Mutations in a minibinder against a gammaproteobacterial CBS domain protein

The target is a CBS domain-containing protein from Gammaproteobacteria, possibly one domain of a longer chain.

Target sequence: MKKFKLHPVSTVDELAWPDSADITTMDTPAIEFFTDFYLVQPLVLSESMTAVQARETMVRSHVRLKFVIDTDDHFVGVISSDDLIERKIVQKVAEGYGRDDIPVSELMTPKRDLMALSIEDVEKATIEDVVNVLKDYHQQHCLVVDPSTHKIRGIFSSSDISRKLKLPINIQDQSDFYRVFSAIN

Starting binder, a 90-residue minibinder: MTPEERKKKFEELLKLIDEFEDIGRELLETLDEPEEIYNEIKEAFEELLEKVKKLLPDIYSEEEIDSFMNRYFLDFLNEIGKEYIEKFSQ

Predicted complex (target, then binder):
Amino acid sequence: MKKFKLHPVSTVDELAWPDSADITTMDTPAIEFFTDFYLVQPLVLSESMTAVQARETMVRSHVRLKFVIDTDDHFVGVISSDDLIERKIVQKVAEGYGRDDIPVSELMTPKRDLMALSIEDVEKATIEDVVNVLKDYHQQHCLVVDPSTHKIRGIFSSSDISRKLKLPINIQDQSDFYRVFSAIN
Amino acid sequence: MTPEERKKKFEELLKLIDEFEDIGRELLETLDEPEEIYNEIKEAFEELLEKVKKLLPDIYSEEEIDSFMNRYFLDFLNEIGKEYIEKFSQ
């Protein structure tokens, strides 16, 4: 029987690093960069959740996008961090809402205003094709639908793609300005 | 307070926010150093915050105003940061 126990690390001086020989290229199949909802559950919230609650939840969990569902768990829209900025909340208050009574459905992008790629096209595409769509449409996320099942099959995010490619997809870089402006709290 | 009086207060709040944002973008256009831009924007925000505390005391406590106005300030700083990066990428 092999002993399974902890060992001292006092003589260990190095961290393992990934080998740089595994470079992902722009001609890599797009399907490899896709968050597949058959493998990873989509993040959701109720259409009746308030905007203030949704913002707090998304900030606390560091989530930038959630799918909005109705009481029957049907997809009705998408809510992002940009939809929930305080200026947009104040605009709804000026329209007559109580600040704590604004449902996310008032701020979300409703289903009728959303565009998506088909899974069939994604299966034939490279990641370069997806990056160009995100750039051409000025979007941080792109939905993928499966018309044969009538489901949202998954999502691309520019941040996930950029991380896996180890390259910026947008021209935005962290700057000294952002470092100085990290005055949160 | 009547609903019409309440609505006018929030319309005035949006006007004060617009004026502050105009100041912030003017500072971005006229200054180059990030620290200087931040310090000037922060001073303008502190003036905005004082005005909001005088505008809304019957609706929100000072703690509530501090909370949501500081969240607004962070939203605006993030937006200005993106605009700053675009300025130097052209």

The largely helical site comprises the target's Arg55, a stretch from Asp82 to Arg99, and a region around Phe177 and Phe181. All structures and binding outcomes here come from computational prediction, and none has been measured. Each mutant is built on and compared with the current lead, initially the starting binder.

The first mutant combines K7A, F10S and L14V in helix 1. Lys7 grazes target Ala94, Phe10 packs on target Val93 and Ala94, and Leu14 on target Val90 and Gln91. This variant is predicted to bind far less tightly than the current lead. The pose shifts, with Ser10 retaining only Ala94 and Val14 only Gln91. The smaller side chains probably leave the target's valines poorly covered.

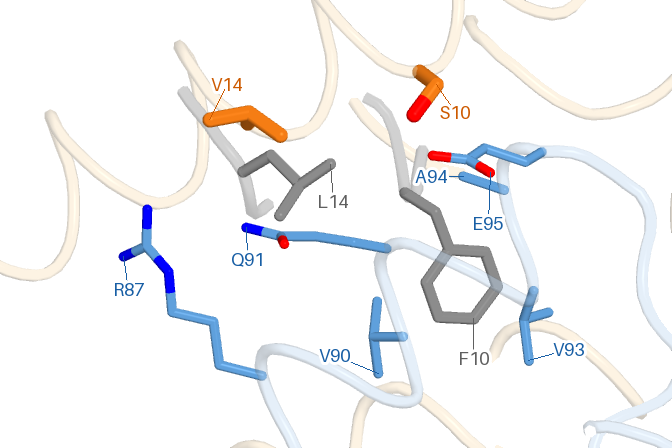
L14V and F10S near target Val90, Gln91, Val93 and Ala94, with old side chains gray, new ones orange and target residues blue. Only one of the repeated predictions is pictured each time, with dashes for its possible hydrogen bonds; the text goes by what most predictions agree on, which may be fewer bonds.

D18E lengthens a helix 1 residue salt-bridged to target Arg87, while I85F replaces a helix 3 residue brushing target Ser175. The predicted outcome is a loss. Glu18 keeps the bridge and Phe85 finds no stable partner, so the contacts offer little explanation.

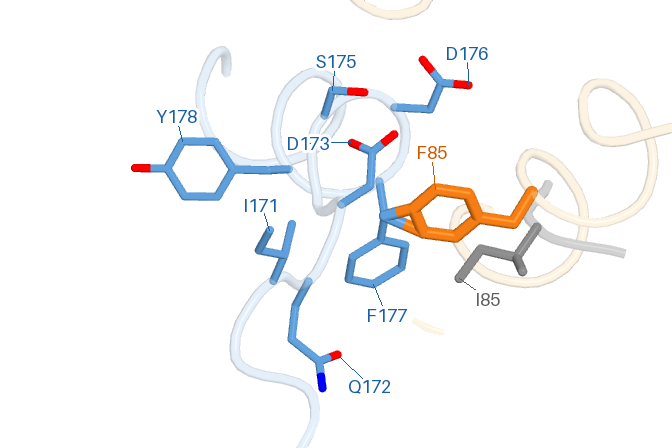
I85F near target Ser175, Asp176 and Phe177.

Next come E11L, D75N and Y84F. Glu11 grazes target Ala94, and Tyr84 target Ser175 and Phe177. Asp75, in helix 3, forms a salt bridge with target Arg55, packs on target Ile85 and hydrogen-bonds to the backbone of target Glu86. Predicted binding is sharply down, and the binder cannot be placed reliably. Neutralizing Asp75 is a plausible cause, though it is not tested alone.

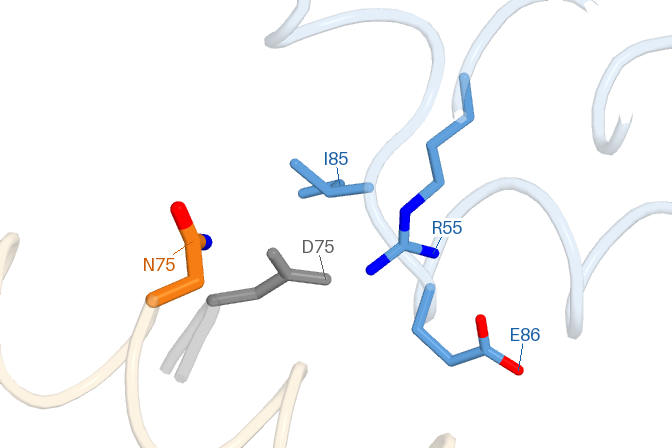
D75N near target Arg55, Ile85 and Glu86.

R71E, L77N and Y84L all alter helix 3. Arg71 pairs with target Glu86 but lies near the like-charged target Arg55 and Arg99. Leu77 packs on target Phe181, and Tyr84 is peripheral. The mutant is expected to bind less tightly. In a different pose, Glu71 bridges to both arginines but approaches the like-charged Glu86, while Asn77 and Leu84 lose contact. The new pairings may not repay the lost packing.

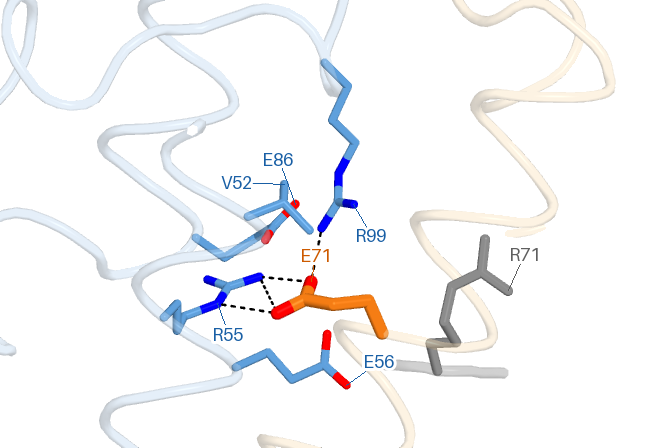
R71E near target Arg55, Glu86 and Arg99, with the old binder superposed on the new pose.

R71E recurs with S67A, at a position without steady contact, and L77I, at the Phe181 contact. The modelled result is a loss. Glu71 forms a salt bridge and a backbone hydrogen bond with target Arg55, but Ile77 misses Phe181. Leucine's shape may matter, although both substitutions at 77 accompany R71E, so the effects cannot be separated.

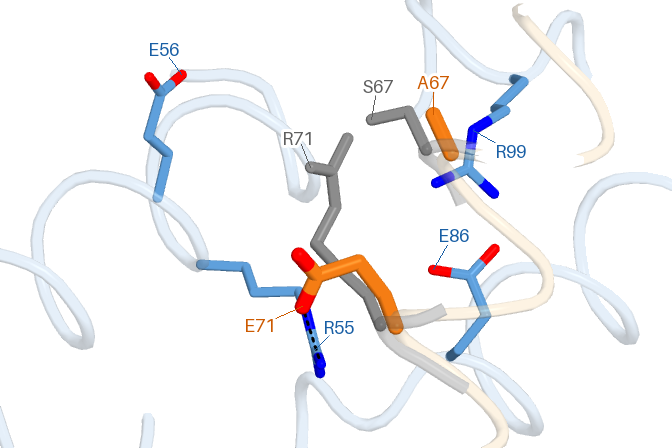
R71E and S67A near target Arg55, Glu56, Glu86 and Arg99.

P34K replaces a helix 2 proline packed on target Asp176 and Phe177, and Y84F removes the peripheral tyrosine's hydroxyl. Computed binding falls steeply. The binder adopts another pose, where neither new residue holds the target. Losing proline's compact, rigid ring may contribute.

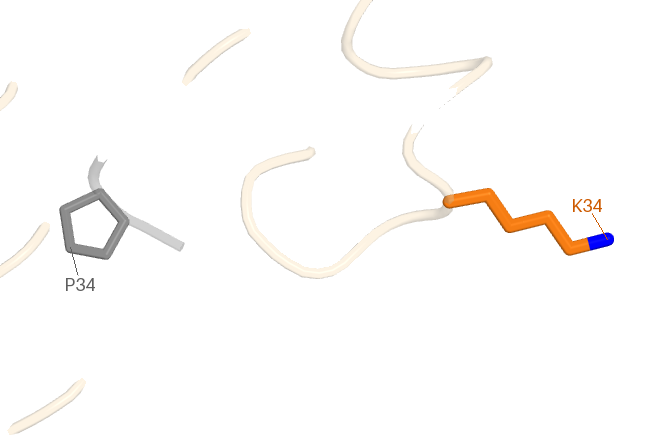
P34K, with the old binder superposed on the new pose and no target residue close enough to draw.

R6H changes a helix 1 residue skimming target Val93, Tyr97 and Gly98, and Y84Q revisits the light contact with target Ser175 and Phe177. The variant is predicted to bind about as tightly as the current lead. His6 grazes Val93 and Gln84 packs on Phe177, suggesting that neither original side chain is essential.

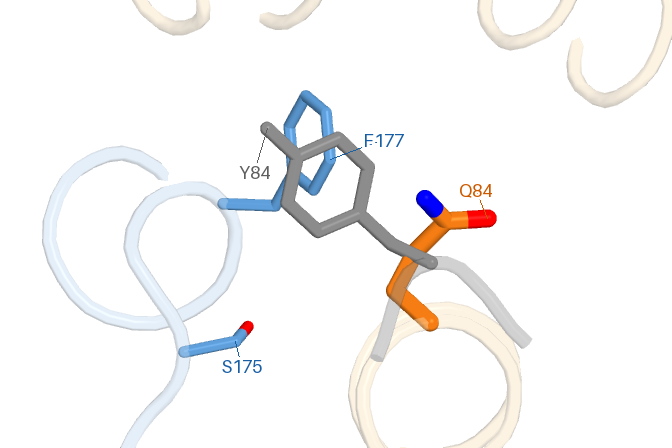
Y84Q near target Ser175 and Phe177.

K7L replaces the lysine grazing target Ala94, and L74Y a helix 3 leucine with no stable partner. The predicted outcome is a large loss, with no dependable pose. The sparse original contacts do not explain it.

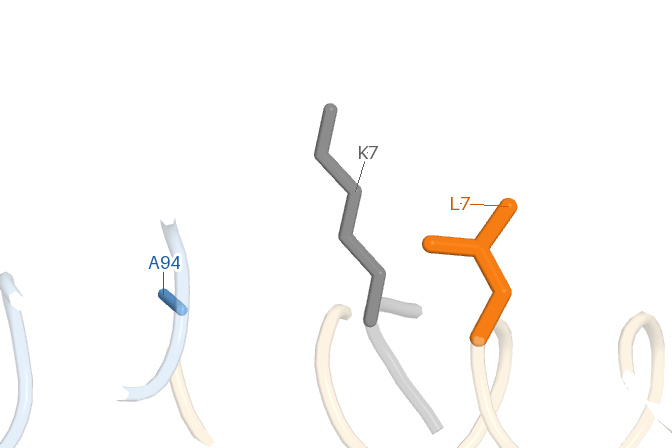
K7L near target Ala94, with the variant superposed on the earlier pose.

F68M changes a helix 3 residue packed on target Arg99, while R71N removes the charge lying among target Arg55, Glu86 and Arg99. Predicted binding is up, and this mutant becomes the current lead. Met68 packs on both Glu86 and Arg99, and Asn71 packs on Arg55 and makes a backbone hydrogen bond with it. Flexible packing and relief of repulsion could each outweigh the lost salt bridge.

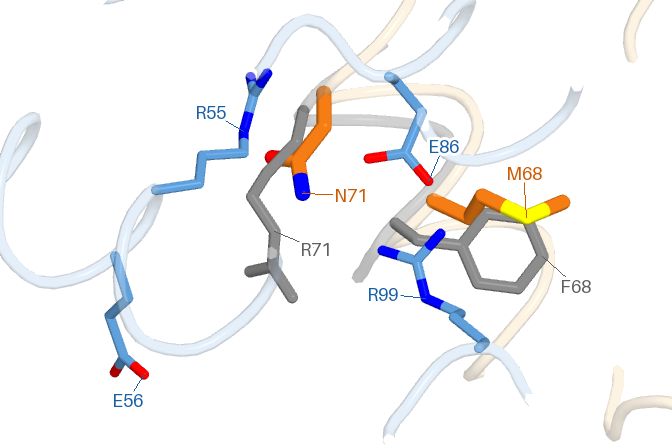
R71N and F68M near target Arg55, Glu56, Glu86 and Arg99.

On that background come I17M, E43P and S67K. Ile17, in helix 1, only brushes target Arg87, and Glu43 and Ser67 have no steady contacts. The variant is predicted to bind more tightly, and all three mutations are carried forward. Met17 packs on Arg87, while Pro43 and Lys67 stay unengaged. Binder Leu14, Ile80 and Lys82 gain contacts with target Arg87, Phe177 and Asp82, respectively. Methionine's reach may help, but its contribution is not isolated.

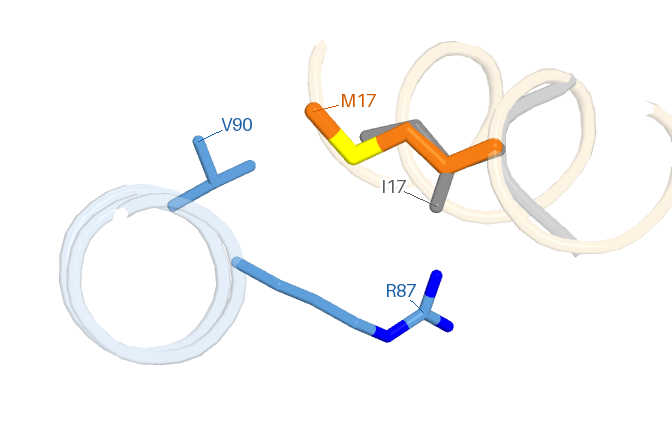
I17M near target Arg87 and Val90.

L13H alters a helix 1 residue packed on target Val90, alongside K15D and L74S at unengaged positions. The computed outcome is essentially no change, so the current lead stays. His13 still packs on Val90, apparently an adequate substitute, and Ser74 grazes target Asn185. Binder Asn71 and Tyr72 lose packing on target Glu86 and Arg87, respectively.

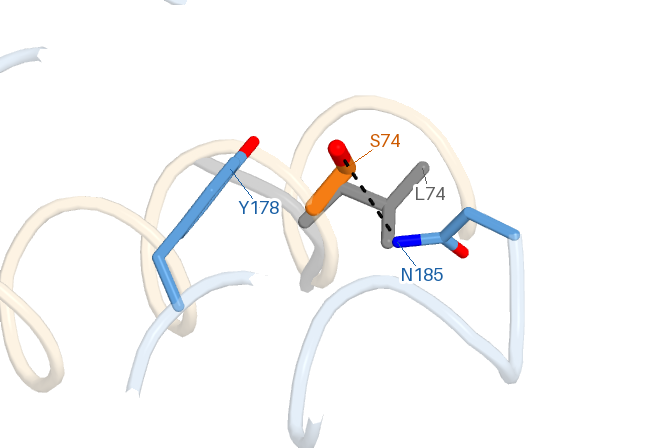
L74S near target Tyr178 and Asn185.

E12Q joins L74S, both at positions without stable partners. Predicted binding is flat. Ser74 skims target Ile184. Binder Ile85 replaces Ile80 against target Phe177, and binder Ile37 reaches target Phe181, changes that may roughly balance.

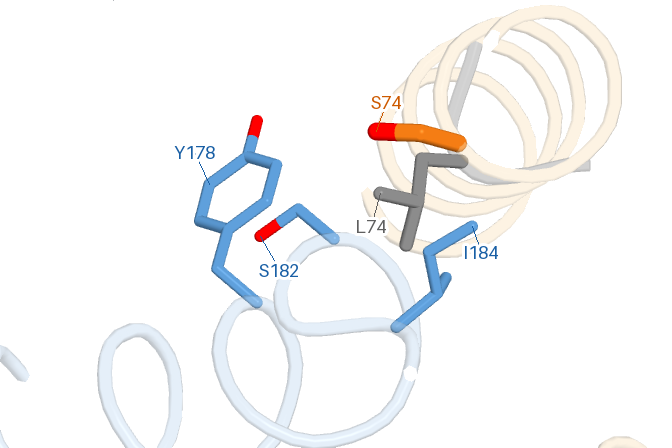
L74S near target Tyr178, Ser182 and Ile184.

E35F, in helix 2, and L74D also replace residues lacking steady contacts. Modelled binding is about as tight as the current lead's. Phe35 packs on target Val180 and Ile184, while Asp74 remains free. Extra hydrophobic contact at this edge seems to add little, unless Asp74 offsets it.

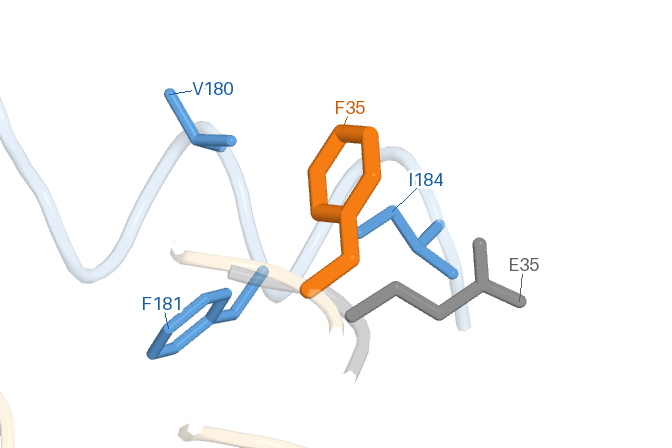
E35F near target Val180, Phe181 and Ile184.

Y38R replaces a helix 2 tyrosine packed on target Phe181, and E86M an unengaged binder glutamate in helix 3. The predicted outcome is little change. The pose shifts, and binder positions 38, 77 and 80 lose their hold on the target's phenylalanines. New packing of Met86 on target Arg179, and of binder Lys82 on target Gln174, may compensate.

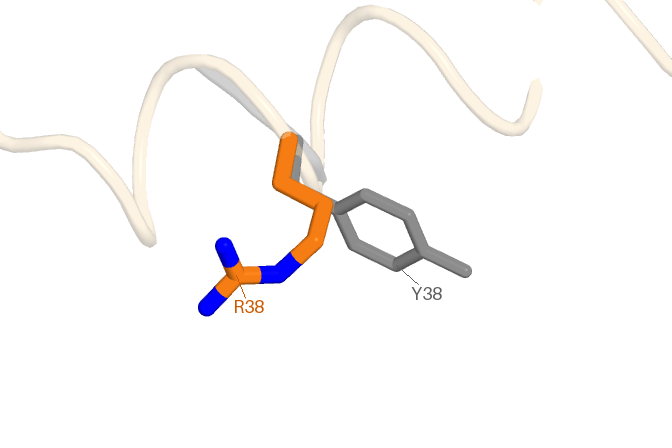
Y38R, with the old binder superposed on the new pose and no target residue close enough to draw.

Y38S shrinks the same tyrosine, and S89P changes a helix 3 residue with no stable partner. Computed binding is level. Ser38 packs on target Phe181 and Ile184, and binder Ile37 and Ile80 also reach Phe181. Position 38 thus appears not to need a ring.

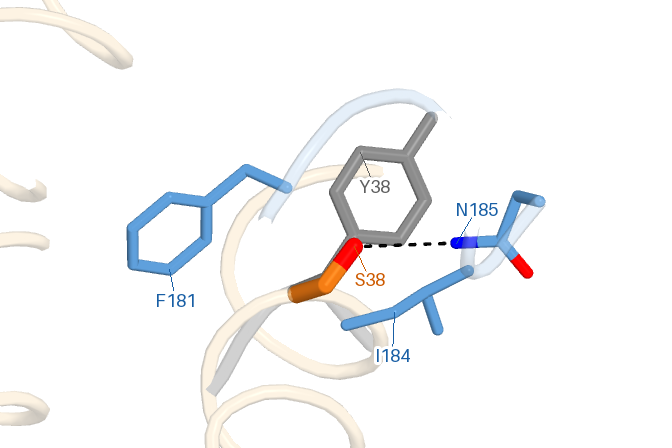
Y38S near target Phe181, Ile184 and Asn185.

L13I, P34L and I80W span all three helices. In the current lead, Leu13 packs on target Val90, Pro34 grazes target Phe181, and Ile80 packs on target Phe177. The variant is predicted to bind far less tightly and has no reliable placement. Tryptophan's bulk or the loss of proline could be responsible, but no mutation is isolated.

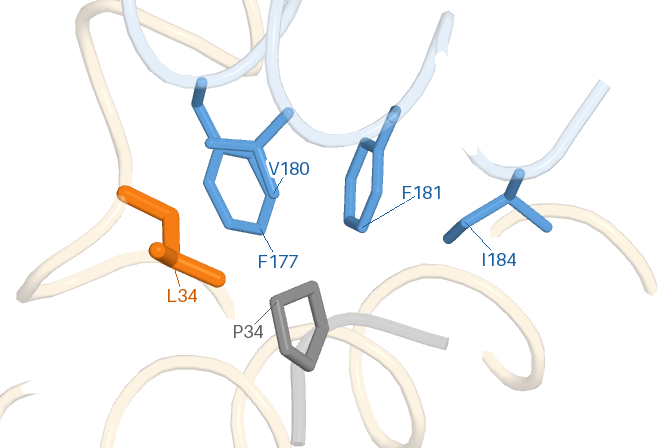
P34L near target Phe177, Val180, Phe181 and Ile184, with the variant superposed on the earlier pose.

E35K reverses an unengaged charge, and Y72T replaces a helix 3 tyrosine packed on target Glu86 and Arg87. The modelled outcome is a large loss. The pose shifts, Lys35 stays unengaged and Thr72 merely brushes target Arg99. Binder Tyr38, Tyr60 and Met68 also lose packing, suggesting that the tyrosine's broad ring helps seat the binder.

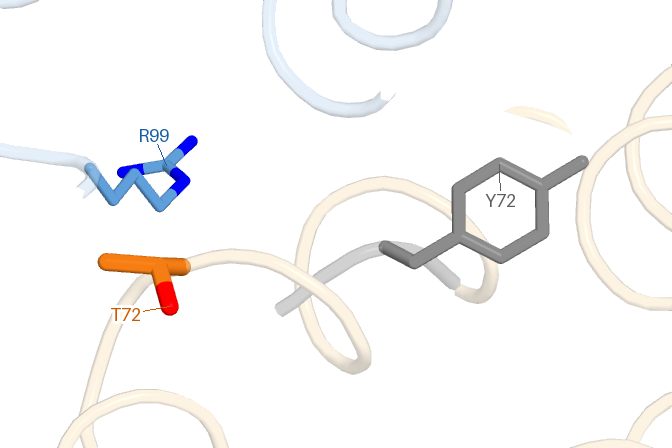
Y72T near target Arg99, with the old binder superposed on the new pose.

The best design overall carries I17M, E43P, S67K, F68M and R71N. It is predicted to bind far better than the starting binder, with a confidently modelled interface.

Final sequence: MTPEERKKKFEELLKLMDEFEDIGRELLETLDEPEEIYNEIKPAFEELLEKVKKLLPDIYSEEEIDKMMNNYFLDFLNEIGKEYIEKFSQ

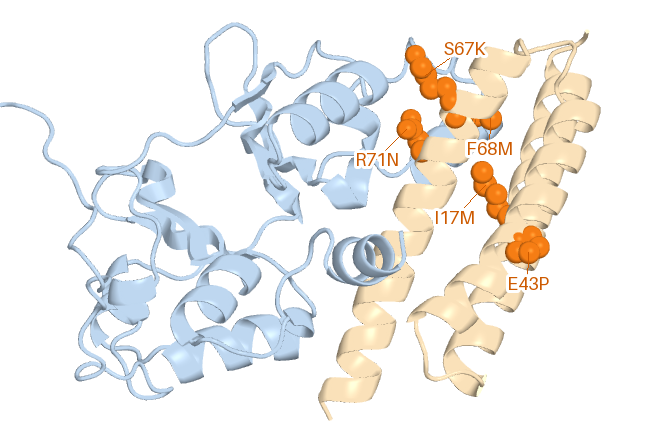
The final complex, with the target pale blue, the binder pale orange and side chains that differ from the start as orange spheres.

Although every mutant changes several positions, the predictions favor a recognizable pattern. In binder helix 1, large hydrophobic residues at 10 and 14 cover the target surface from Val90 to Ala94, supported by leucine or histidine at 13. Met17 lies against target Arg87, and Asp18 and Glu21 complement its charge. In helix 3, flexible Met68, neutral Asn71 and aromatic Tyr72 fit the mixed charges of target Arg55, Glu86, Arg87 and Arg99, while Asp75 pairs with target Arg55 and Lys82 with target Asp82. Binder Leu77 and Ile80 supply aliphatic packing on target Phe181 and Phe177, though this region can rearrange and position 38 is tolerant.

The predictions argue against shrinking binder positions 10, 14 or 72, neutralizing Asp75, reversing the charge at 71, replacing Pro34, or adding aromatic bulk at 74 or 80, each seen only in combination with other mutations.